Client: An isoleucine on a target helix meets both CDR1 and CDR2 of my nanobody. The target is a DUF1801 domain-containing protein from a Chloroflexota bacterium: MADSAALEAGVNRLLEEHPPGLQAIERALRATIQAAFPSAIEQVDFGNKLIAFGHSMKIRGLLFAIIAHKEHVNLQLADGADLADPTGLIEGTGKRIRHVKIRSVEAASSPGVVALILAQLAARPAA

The starting nanobody is: QVQLQESGGGLVQPGGSLRLSCAASGRTSGTPLMGWFRQAPGKGREFVASIIWSWGSTDYTDSVKGRFTISRDNAKNTMYLQMNNLKPEDTATYYCARSTTPLAGRDEEEYDHWGQGTQVTVSS

A model of the two together, with the target as the first chain:
Amino acid sequence: MADSAALEAGVNRLLEEHPPGLQAIERALRATIQAAFPSAIEQVDFGNKLIAFGHSMKIRGLLFAIIAHKEHVNLQLADGADLADPTGLIEGTGKRIRHVKIRSVEAASSPGVVALILAQLAARPAA
Amino acid sequence: QVQLQESGGGLVQPGGSLRLSCAASGRTSGTPLMGWFRQAPGKGREFVASIIWSWGSTDYTDSVKGRFTISRDNAKNTMYLQMNNLKPEDTATYYCARSTTPLAGRDEEEYDHWGQGTQVTVSS
């Protein structure tokens, strides 16, 4: 769980199954989340092909997920429907959970994406 | 499409036990979170328990902690709810549900597929 080498091996195993362009976007987005959320507990869900980030291993502590799609990467935001989104990045129809579609390495670290990550952290601080 | 089928409901006396099953079939990929909800007559549907499929983390509403245990059998694509020390207030239709995101938590609106429900009645 907290074994850094096992986590990195799991991340690499998951991402290496993806086309190089998507893999690059996923790695950039992960780095952006890690920079904003250094205390994140990361879980690789190899069977469902996602990386989840939260304050803890508990379900209610999960804040973000990275999910690759055919031509883009989604950043899921646990409280996305409630976040300020001045640049209009948030998409989706969920009542709480929304996502941002990330289509380039540059977009993965854009000020708009960073701002949404910080807003999600503020909306759901550690217990 | 994923299809969910509950079973195991019935009539039981207070203090008794039941085990509910939720068999998933069809297109089951992309199911990181499954849960149990219940609805008593005339009331809204409420969260009971959930489990993250891949690593087994669980969550329970306070009124069932210590009495109910959620589990899963990955090989059978089946989730279970073991209900012990049943009380009359546990009487409800129990639904299993799945979400395509582990972020759904207890929010029923974030679960996109539902079973048809199985009745649990706790009566003297």

Consultant: That is the target's Ile59, numbering sequentially along each chain. Every structure and outcome here comes from computational prediction, with no assay behind it. Each round mutates the parent sequence, meaning the best nanobody so far.

Client: Binder Ser54 in CDR2 hydrogen-bonds to target Asp45. How would a version differing only by Ser54Arg compare?

Consultant: Its predicted affinity is much lower. Arginine touches target Asp45 but makes neither a hydrogen bond nor a salt bridge there. It is probably too long to exploit the charge.

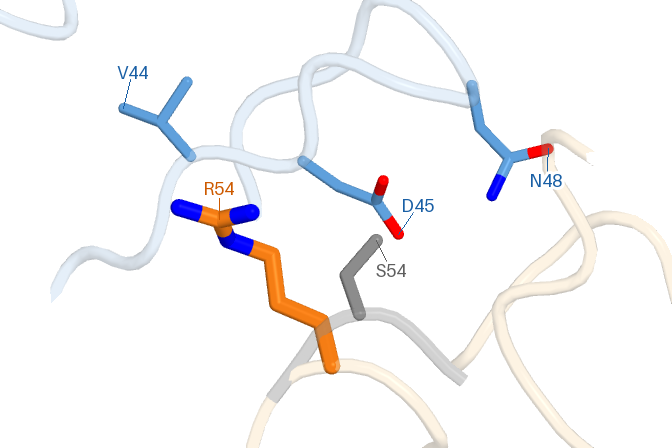
Ser54Arg near target Val44, Asp45 and Asn48, with the old side chain gray, the new one orange and target residues blue. Only one of the repeated predictions is pictured each time, with dashes for its possible hydrogen bonds; only those that persist from model to model count as bonds in the text.

Client: Binder Pro32 in CDR1 rests against target Asn48 and Leu50. After Pro32Leu, how well does it bind?

Consultant: Probably far less well, and the binder cannot be placed reliably. Proline's compact, rigid ring may hold CDR1 in a shape that leucine cannot.

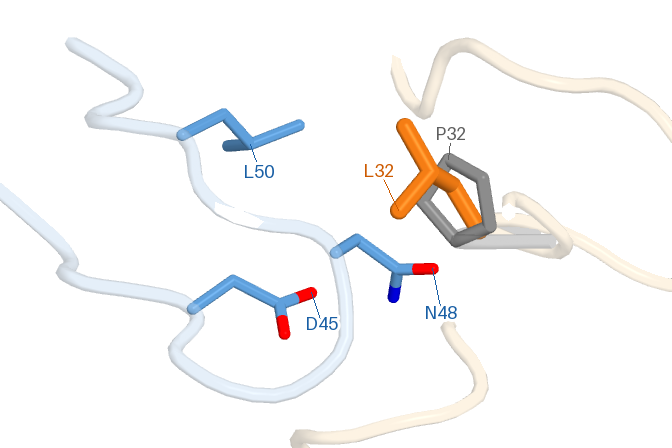
Pro32Leu near target Asp45, Asn48 and Leu50.

Client: In CDR2, Ser50 grazes target Ile59, and Asp59 forms a salt bridge with target Arg60. Is Ser50Thr with Asp59Asn bad news?

Consultant: Yes, predicted binding falls sharply. Threonine sits against target Ile59, but neutral asparagine loses the bridge. That loss may be responsible, though neither mutation is isolated.

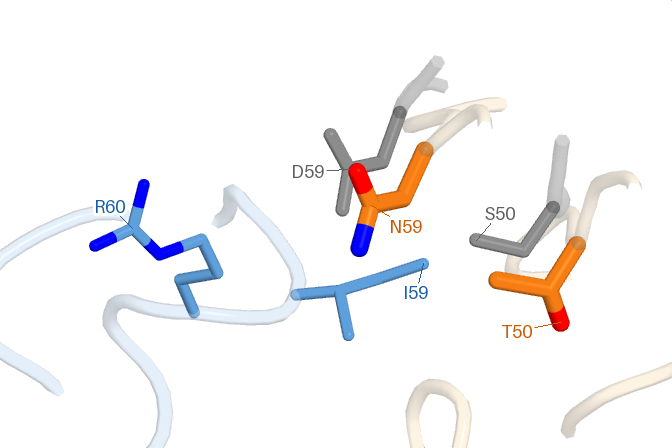
Asp59Asn and Ser50Thr beside target Ile59 and Arg60.

Client: Leu33 in CDR1 contacts target Ile59, and Thr101 in CDR3 hydrogen-bonds to target Gln76. What do Leu33Met and Thr101Val do to affinity?

Consultant: They leave it about the same in the prediction, so the parent sequence stays. Methionine keeps leucine's contact, while valine trades the hydrogen bond for nonpolar contact with target Gln76 and Ile97, which may compensate.

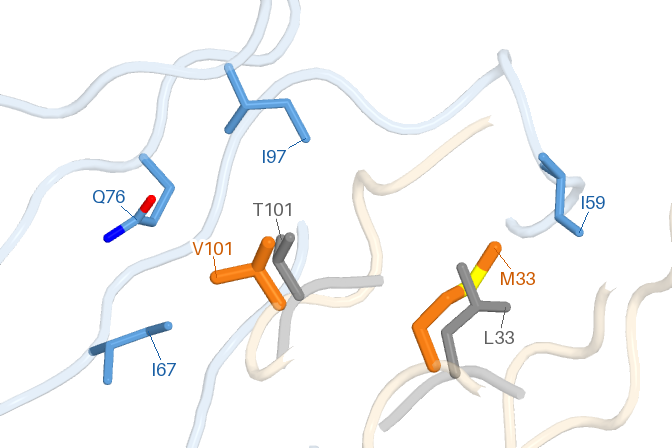
Thr101Val and Leu33Met with target Ile59, Ile67, Gln76 and Ile97.

Client: Back to binder Ser50, just within reach of target Ile59. Is Ser50Val worth synthesizing for tighter binding?

Consultant: Likely yes: predicted binding improves, and Val50 enters the parent sequence. Valine nestles against target Ile59, plausibly a better partner for that greasy side chain than a hydroxyl. Binder Trp55 also gains contact with target Ala52 and Met57, while binder Leu33 eases off the isoleucine.

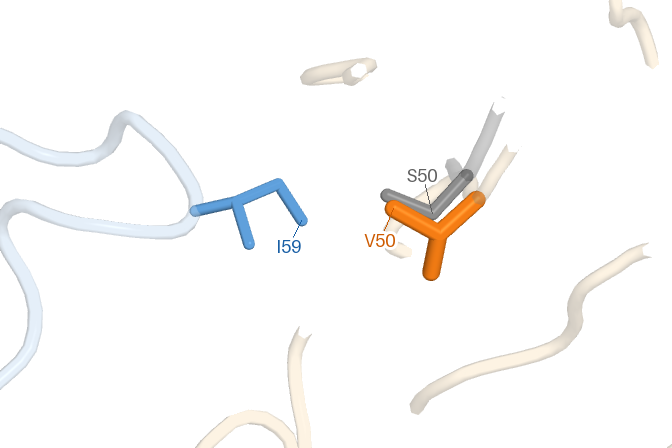
Ser50Val beside target Ile59.

Client: Binder Thr31 makes a backbone hydrogen bond to target Asn48, and Pro102 in CDR3 lies against target Leu50 and Leu62. How would Thr31His with Pro102Trp compare?

Consultant: Expected affinity is far lower, and no dependable binding arrangement emerges. Tryptophan may be too bulky for that spot, but the histidine could also be at fault.

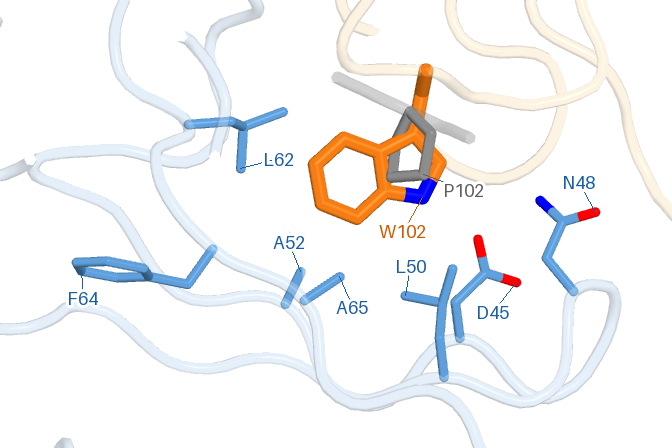
Pro102Trp among target residues including Leu50, Ala52, Leu62 and Phe64.

Client: Binder Gly30 also bonds to target Asn48 through its backbone, and binder Asp59 now leans on target Ile59. How is binding after Gly30Pro and Asp59Tyr?

Consultant: Probably weaker. Tyrosine keeps the isoleucine contact, but proline, which has no backbone NH, only brushes target Asn48. CDR3 also loses hydrogen bonds to target Arg96 and Ile97. Either mutation could be responsible.

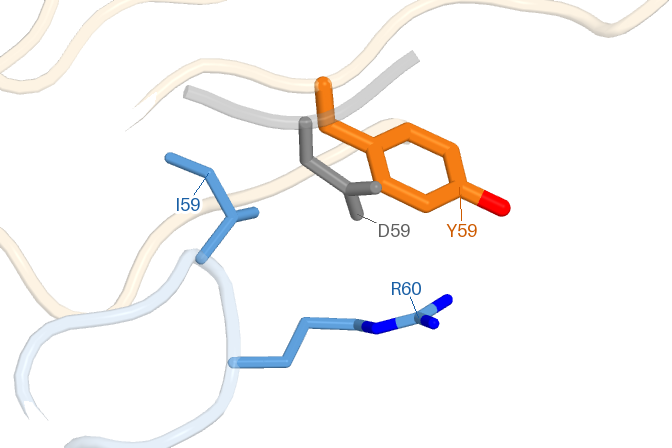
Asp59Tyr beside target Ile59 and Arg60.

Client: In CDR3, Leu103 sits among target Leu62, Leu63, Phe64, Gln76, Ala78 and Ile97. It and binder Ala104 make backbone hydrogen bonds to target Arg96. Are Leu103Thr and Ala104Gln bad news?

Consultant: Yes, the predicted loss is large, and the binder's placement becomes uncertain. Smaller, more polar threonine would probably underfill that largely hydrophobic pocket, although glutamine may contribute.

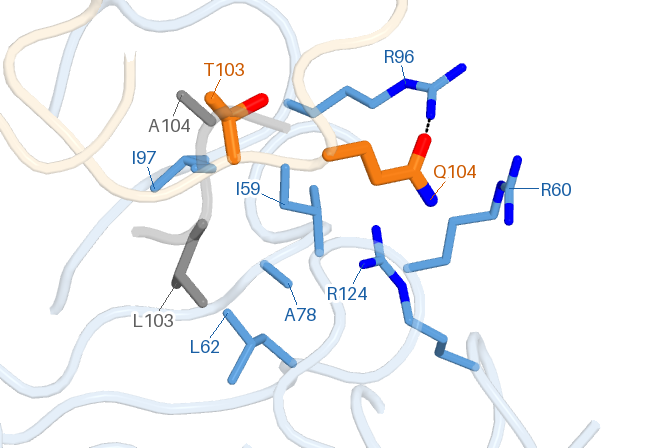
Leu103Thr and Ala104Gln near target residues including Leu62, Ala78, Arg96 and Ile97.

Client: Binder Pro32 touches target Asn48 and Leu50, while Asp107 in CDR3 pairs with target Arg96. What do Pro32Tyr and Asp107Trp do?

Consultant: They greatly reduce predicted affinity, leaving no trustworthy model of the complex. Since leucine alone at position 32 is so costly, losing the proline may be enough, whatever the tryptophan does.

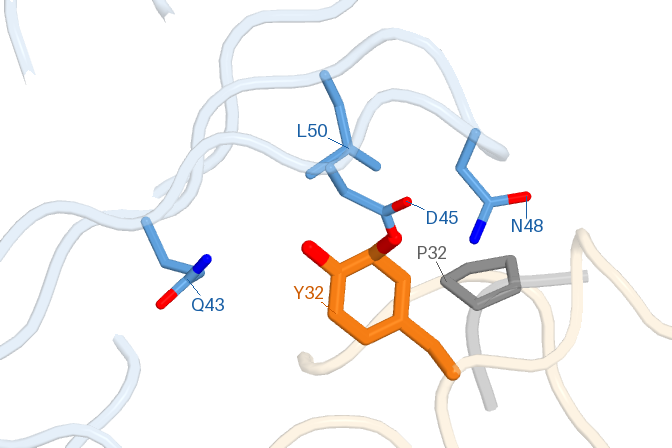
Pro32Tyr near target Gln43, Asp45, Asn48 and Leu50.

Client: Binder Leu103 occupies its pocket, and Glu110 in CDR3 hydrogen-bonds to the backbone of target Lys95, Arg96 and Ile97. Is Leu103Phe with Glu110Asp worth making?

Consultant: No, it probably binds much worse. Phenylalanine stays in the pocket and reaches target Ala65, but loses target Ile97 and Arg96. Aspartate keeps only the bond to target Lys95. A larger ring and a shorter acid may both loosen the hold on that loop.

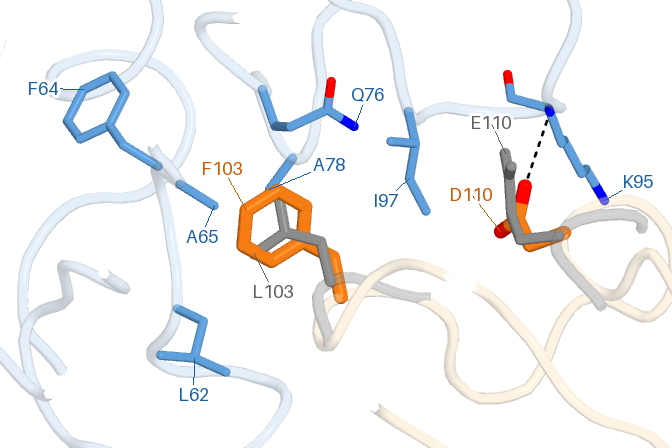
Leu103Phe and Glu110Asp with target residues including Phe64, Ala65, Lys95 and Ile97.

Client: Take binder Gly30, bonded to target Asn48, and binder Asp107, bridged to target Arg96. How would Gly30Val with Asp107Glu compare?

Consultant: Predicted affinity is comparable, so neither is kept. Valine rests on target Asn48 without the hydrogen bond, and Glu107 makes no lasting contact. Binder Glu110 picks up a salt bridge to target Arg96, perhaps offsetting the loss.

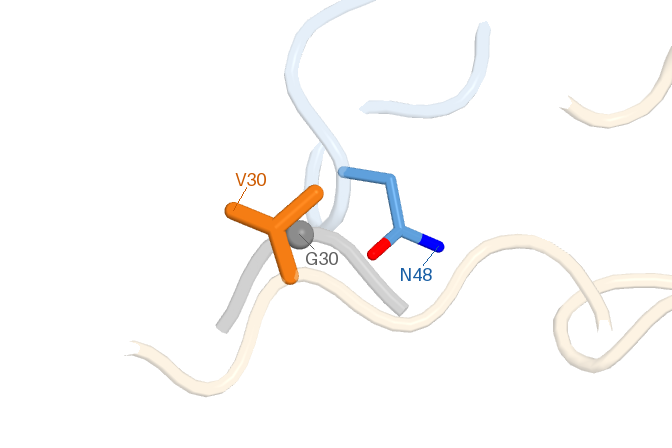
Gly30Val beside target Asn48.

Client: Met34 in CDR1 has no persistent target contact, and Thr58 in CDR2 only skims target Ile59. How is binding after Met34Ser and Thr58Phe?

Consultant: Probably better, and both join the parent sequence. Neither engages the target more than before. Binder Ser29 gains a hydrogen bond to the backbone of target Gly47, while binder Ser54 loses its bond to target Asp45. These contacts do not explain the gain, which may come from altered loop shape.

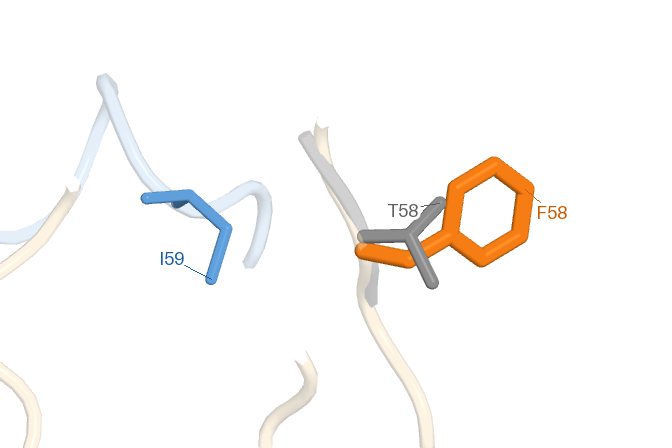
Thr58Phe near target Ile59.

Client: Ser57 in CDR2 hydrogen-bonds to the backbone of target Met57. Is Ser57Pro bad news?

Consultant: Yes, modelled binding is much weaker. Proline makes only glancing contact with target Met57, Lys58 and Ile59. It cannot donate the hydrogen bond and may also distort the turn carrying binder Trp55.

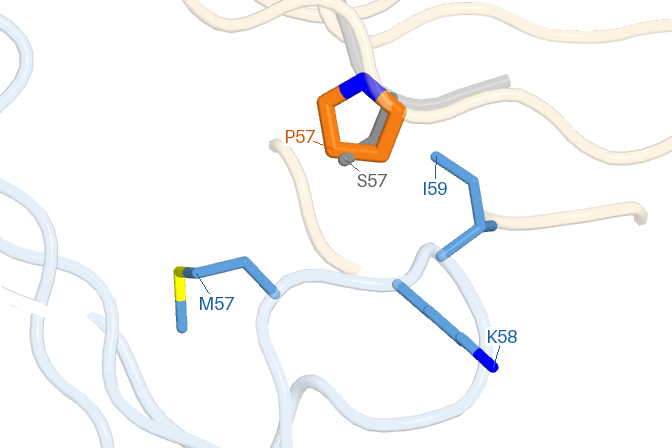
Ser57Pro near target Met57, Lys58 and Ile59.

Client: Binder Leu33 now hardly reaches target Ile59, and binder Pro102 rests on target Leu50. What do Leu33Ser and Pro102Ile do?

Consultant: They raise predicted affinity, and both are carried forward. Serine has no stable target contact, and isoleucine stays against target Leu50. Binder Thr101 gains target Ile97, and Leu103 exchanges target Phe64 for Leu77, although binder Asp107 loses its salt bridge. CDR3 may settle better, but neither mutation can be credited alone.

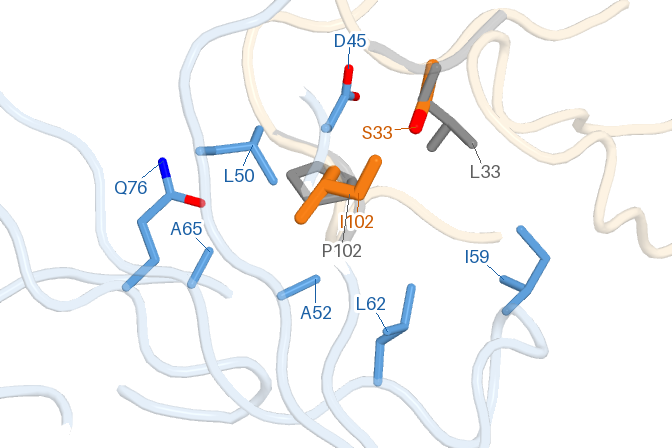
Pro102Ile and Leu33Ser with target residues including Leu50, Ala52, Ile59 and Leu62.

Client: Binder Leu103 remains in its pocket, and Glu109 in CDR3 lies along target Gly94 and Lys95, bonding to the lysine's backbone. Is Leu103Tyr with Glu109Tyr worth synthesizing?

Consultant: No, it is expected to bind far worse. Tyr103 shifts toward target Leu50 and Ala52, retaining only Leu62 from the pocket. Tyr109 touches target Lys95 without the hydrogen bond. The pocket probably cannot hold tyrosine, though both mutations may matter.

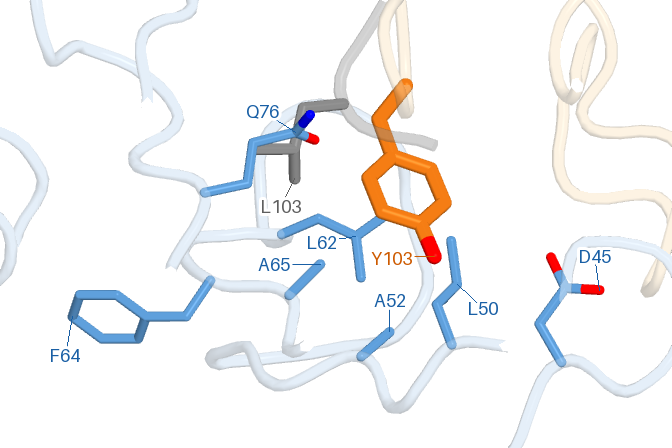
Leu103Tyr among target residues including Leu50, Ala52, Leu62 and Phe64.

Client: Binder Ser29 bonds to target Gly47, and Leu103 has those same pocket contacts. How would Ser29Ile with Leu103Asp compare?

Consultant: Computed affinity is much lower, and the binder finds no convincing position. Burying a charge among hydrophobic residues is a likely cause, but isoleucine also removes a hydrogen-bonding hydroxyl.

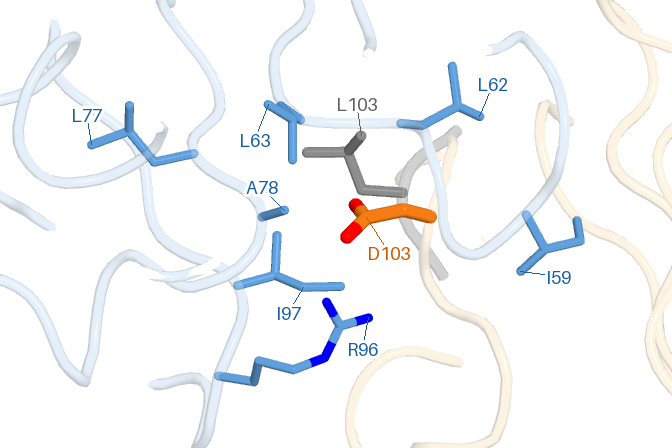
Leu103Asp, laid onto the earlier design's pose, near target residues including Leu62, Leu77, Ala78 and Ile97.

Client: Binder Ala104 lightly touches target Ile59, Arg96 and Ile97. After Ala104Pro, how well does it bind?

Consultant: Probably far less well. Proline still grazes both isoleucines, and the contacts do little to explain the drop. Its ring may strain the backbone next to binder Leu103.

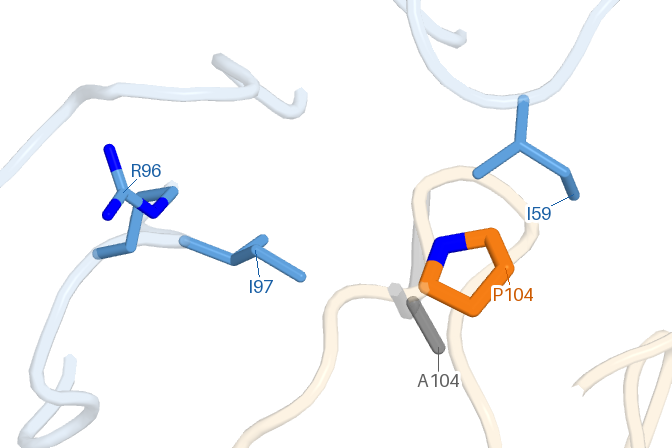
Ala104Pro near target Ile59, Arg96 and Ile97.

Client: Binder Glu110 now forms a salt bridge with target Arg96 and rests on target Ile97. Is Glu110Asn bad news?

Consultant: Yes, predicted binding declines. Asparagine keeps the isoleucine contact but loses the bridge, and binder Leu103 loses its backbone bond to target Arg96. Glutamate's charge and reach probably both help secure this loop.

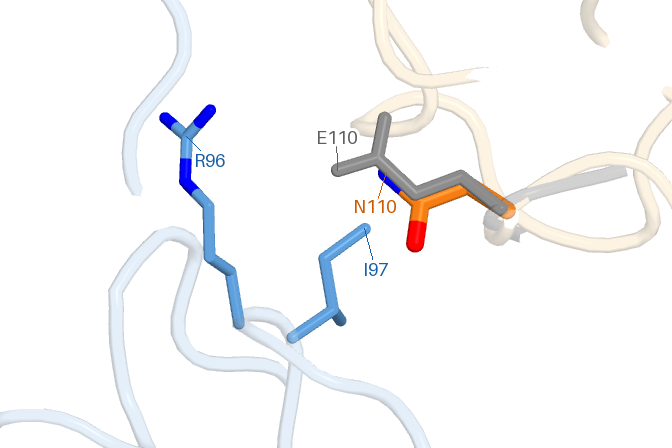
Glu110Asn beside target Arg96 and Ile97.

Client: Which design comes out best overall?

Consultant: The one carrying Leu33Ser, Met34Ser, Ser50Val, Thr58Phe and Pro102Ile. It has a confidently modelled interface and far better predicted binding than the start: QVQLQESGGGLVQPGGSLRLSCAASGRTSGTPSSGWFRQAPGKGREFVAVIIWSWGSFDYTDSVKGRFTISRDNAKNTMYLQMNNLKPEDTATYYCARSTTILAGRDEEEYDHWGQGTQVTVSS

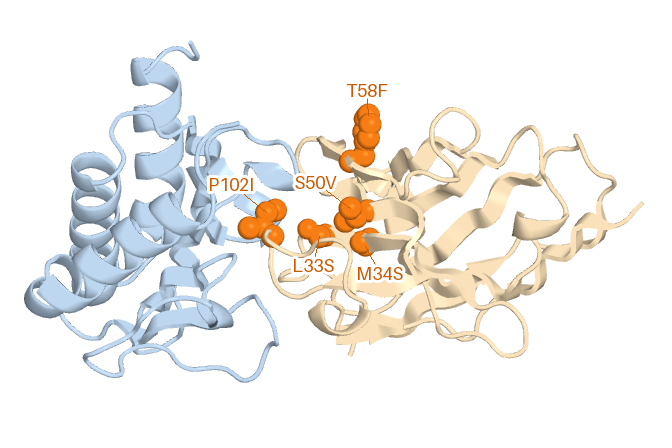
The final complex, with the target pale blue, the binder pale orange and side chains that differ from the start as orange spheres.

Client: So what does this target want from a binder?

Consultant: The predictions favor leucine at binder position 103, in the pocket formed by target Leu62, Leu63, Gln76, Leu77, Ala78 and Ile97. Every variant replacing it fares much worse, though each carries a second mutation. They also favor modest hydrophobic side chains: binder Val50 against target Ile59, the clearest single gain, and binder Pro32 and Ile102 against target Leu50, the latter supported only alongside Ser33.

Around that core, they favor small polar serines at binder positions 54 and 57, facing target Asp45 and Met57, and glutamate at 110 for target Arg96. Binder Asp59 looks worth keeping opposite target Arg60, whereas the bridge from binder Asp107 appears dispensable. Binder Trp55 covers target Gln43, Ala52, Met57 and Leu62, but no round tests it.

The predictions argue against replacing binder Pro32, adding proline at 57 or 104, and placing arginine at 54. Less certainly, they disfavor tryptophan at 102 and aromatic, polar or charged side chains at 103.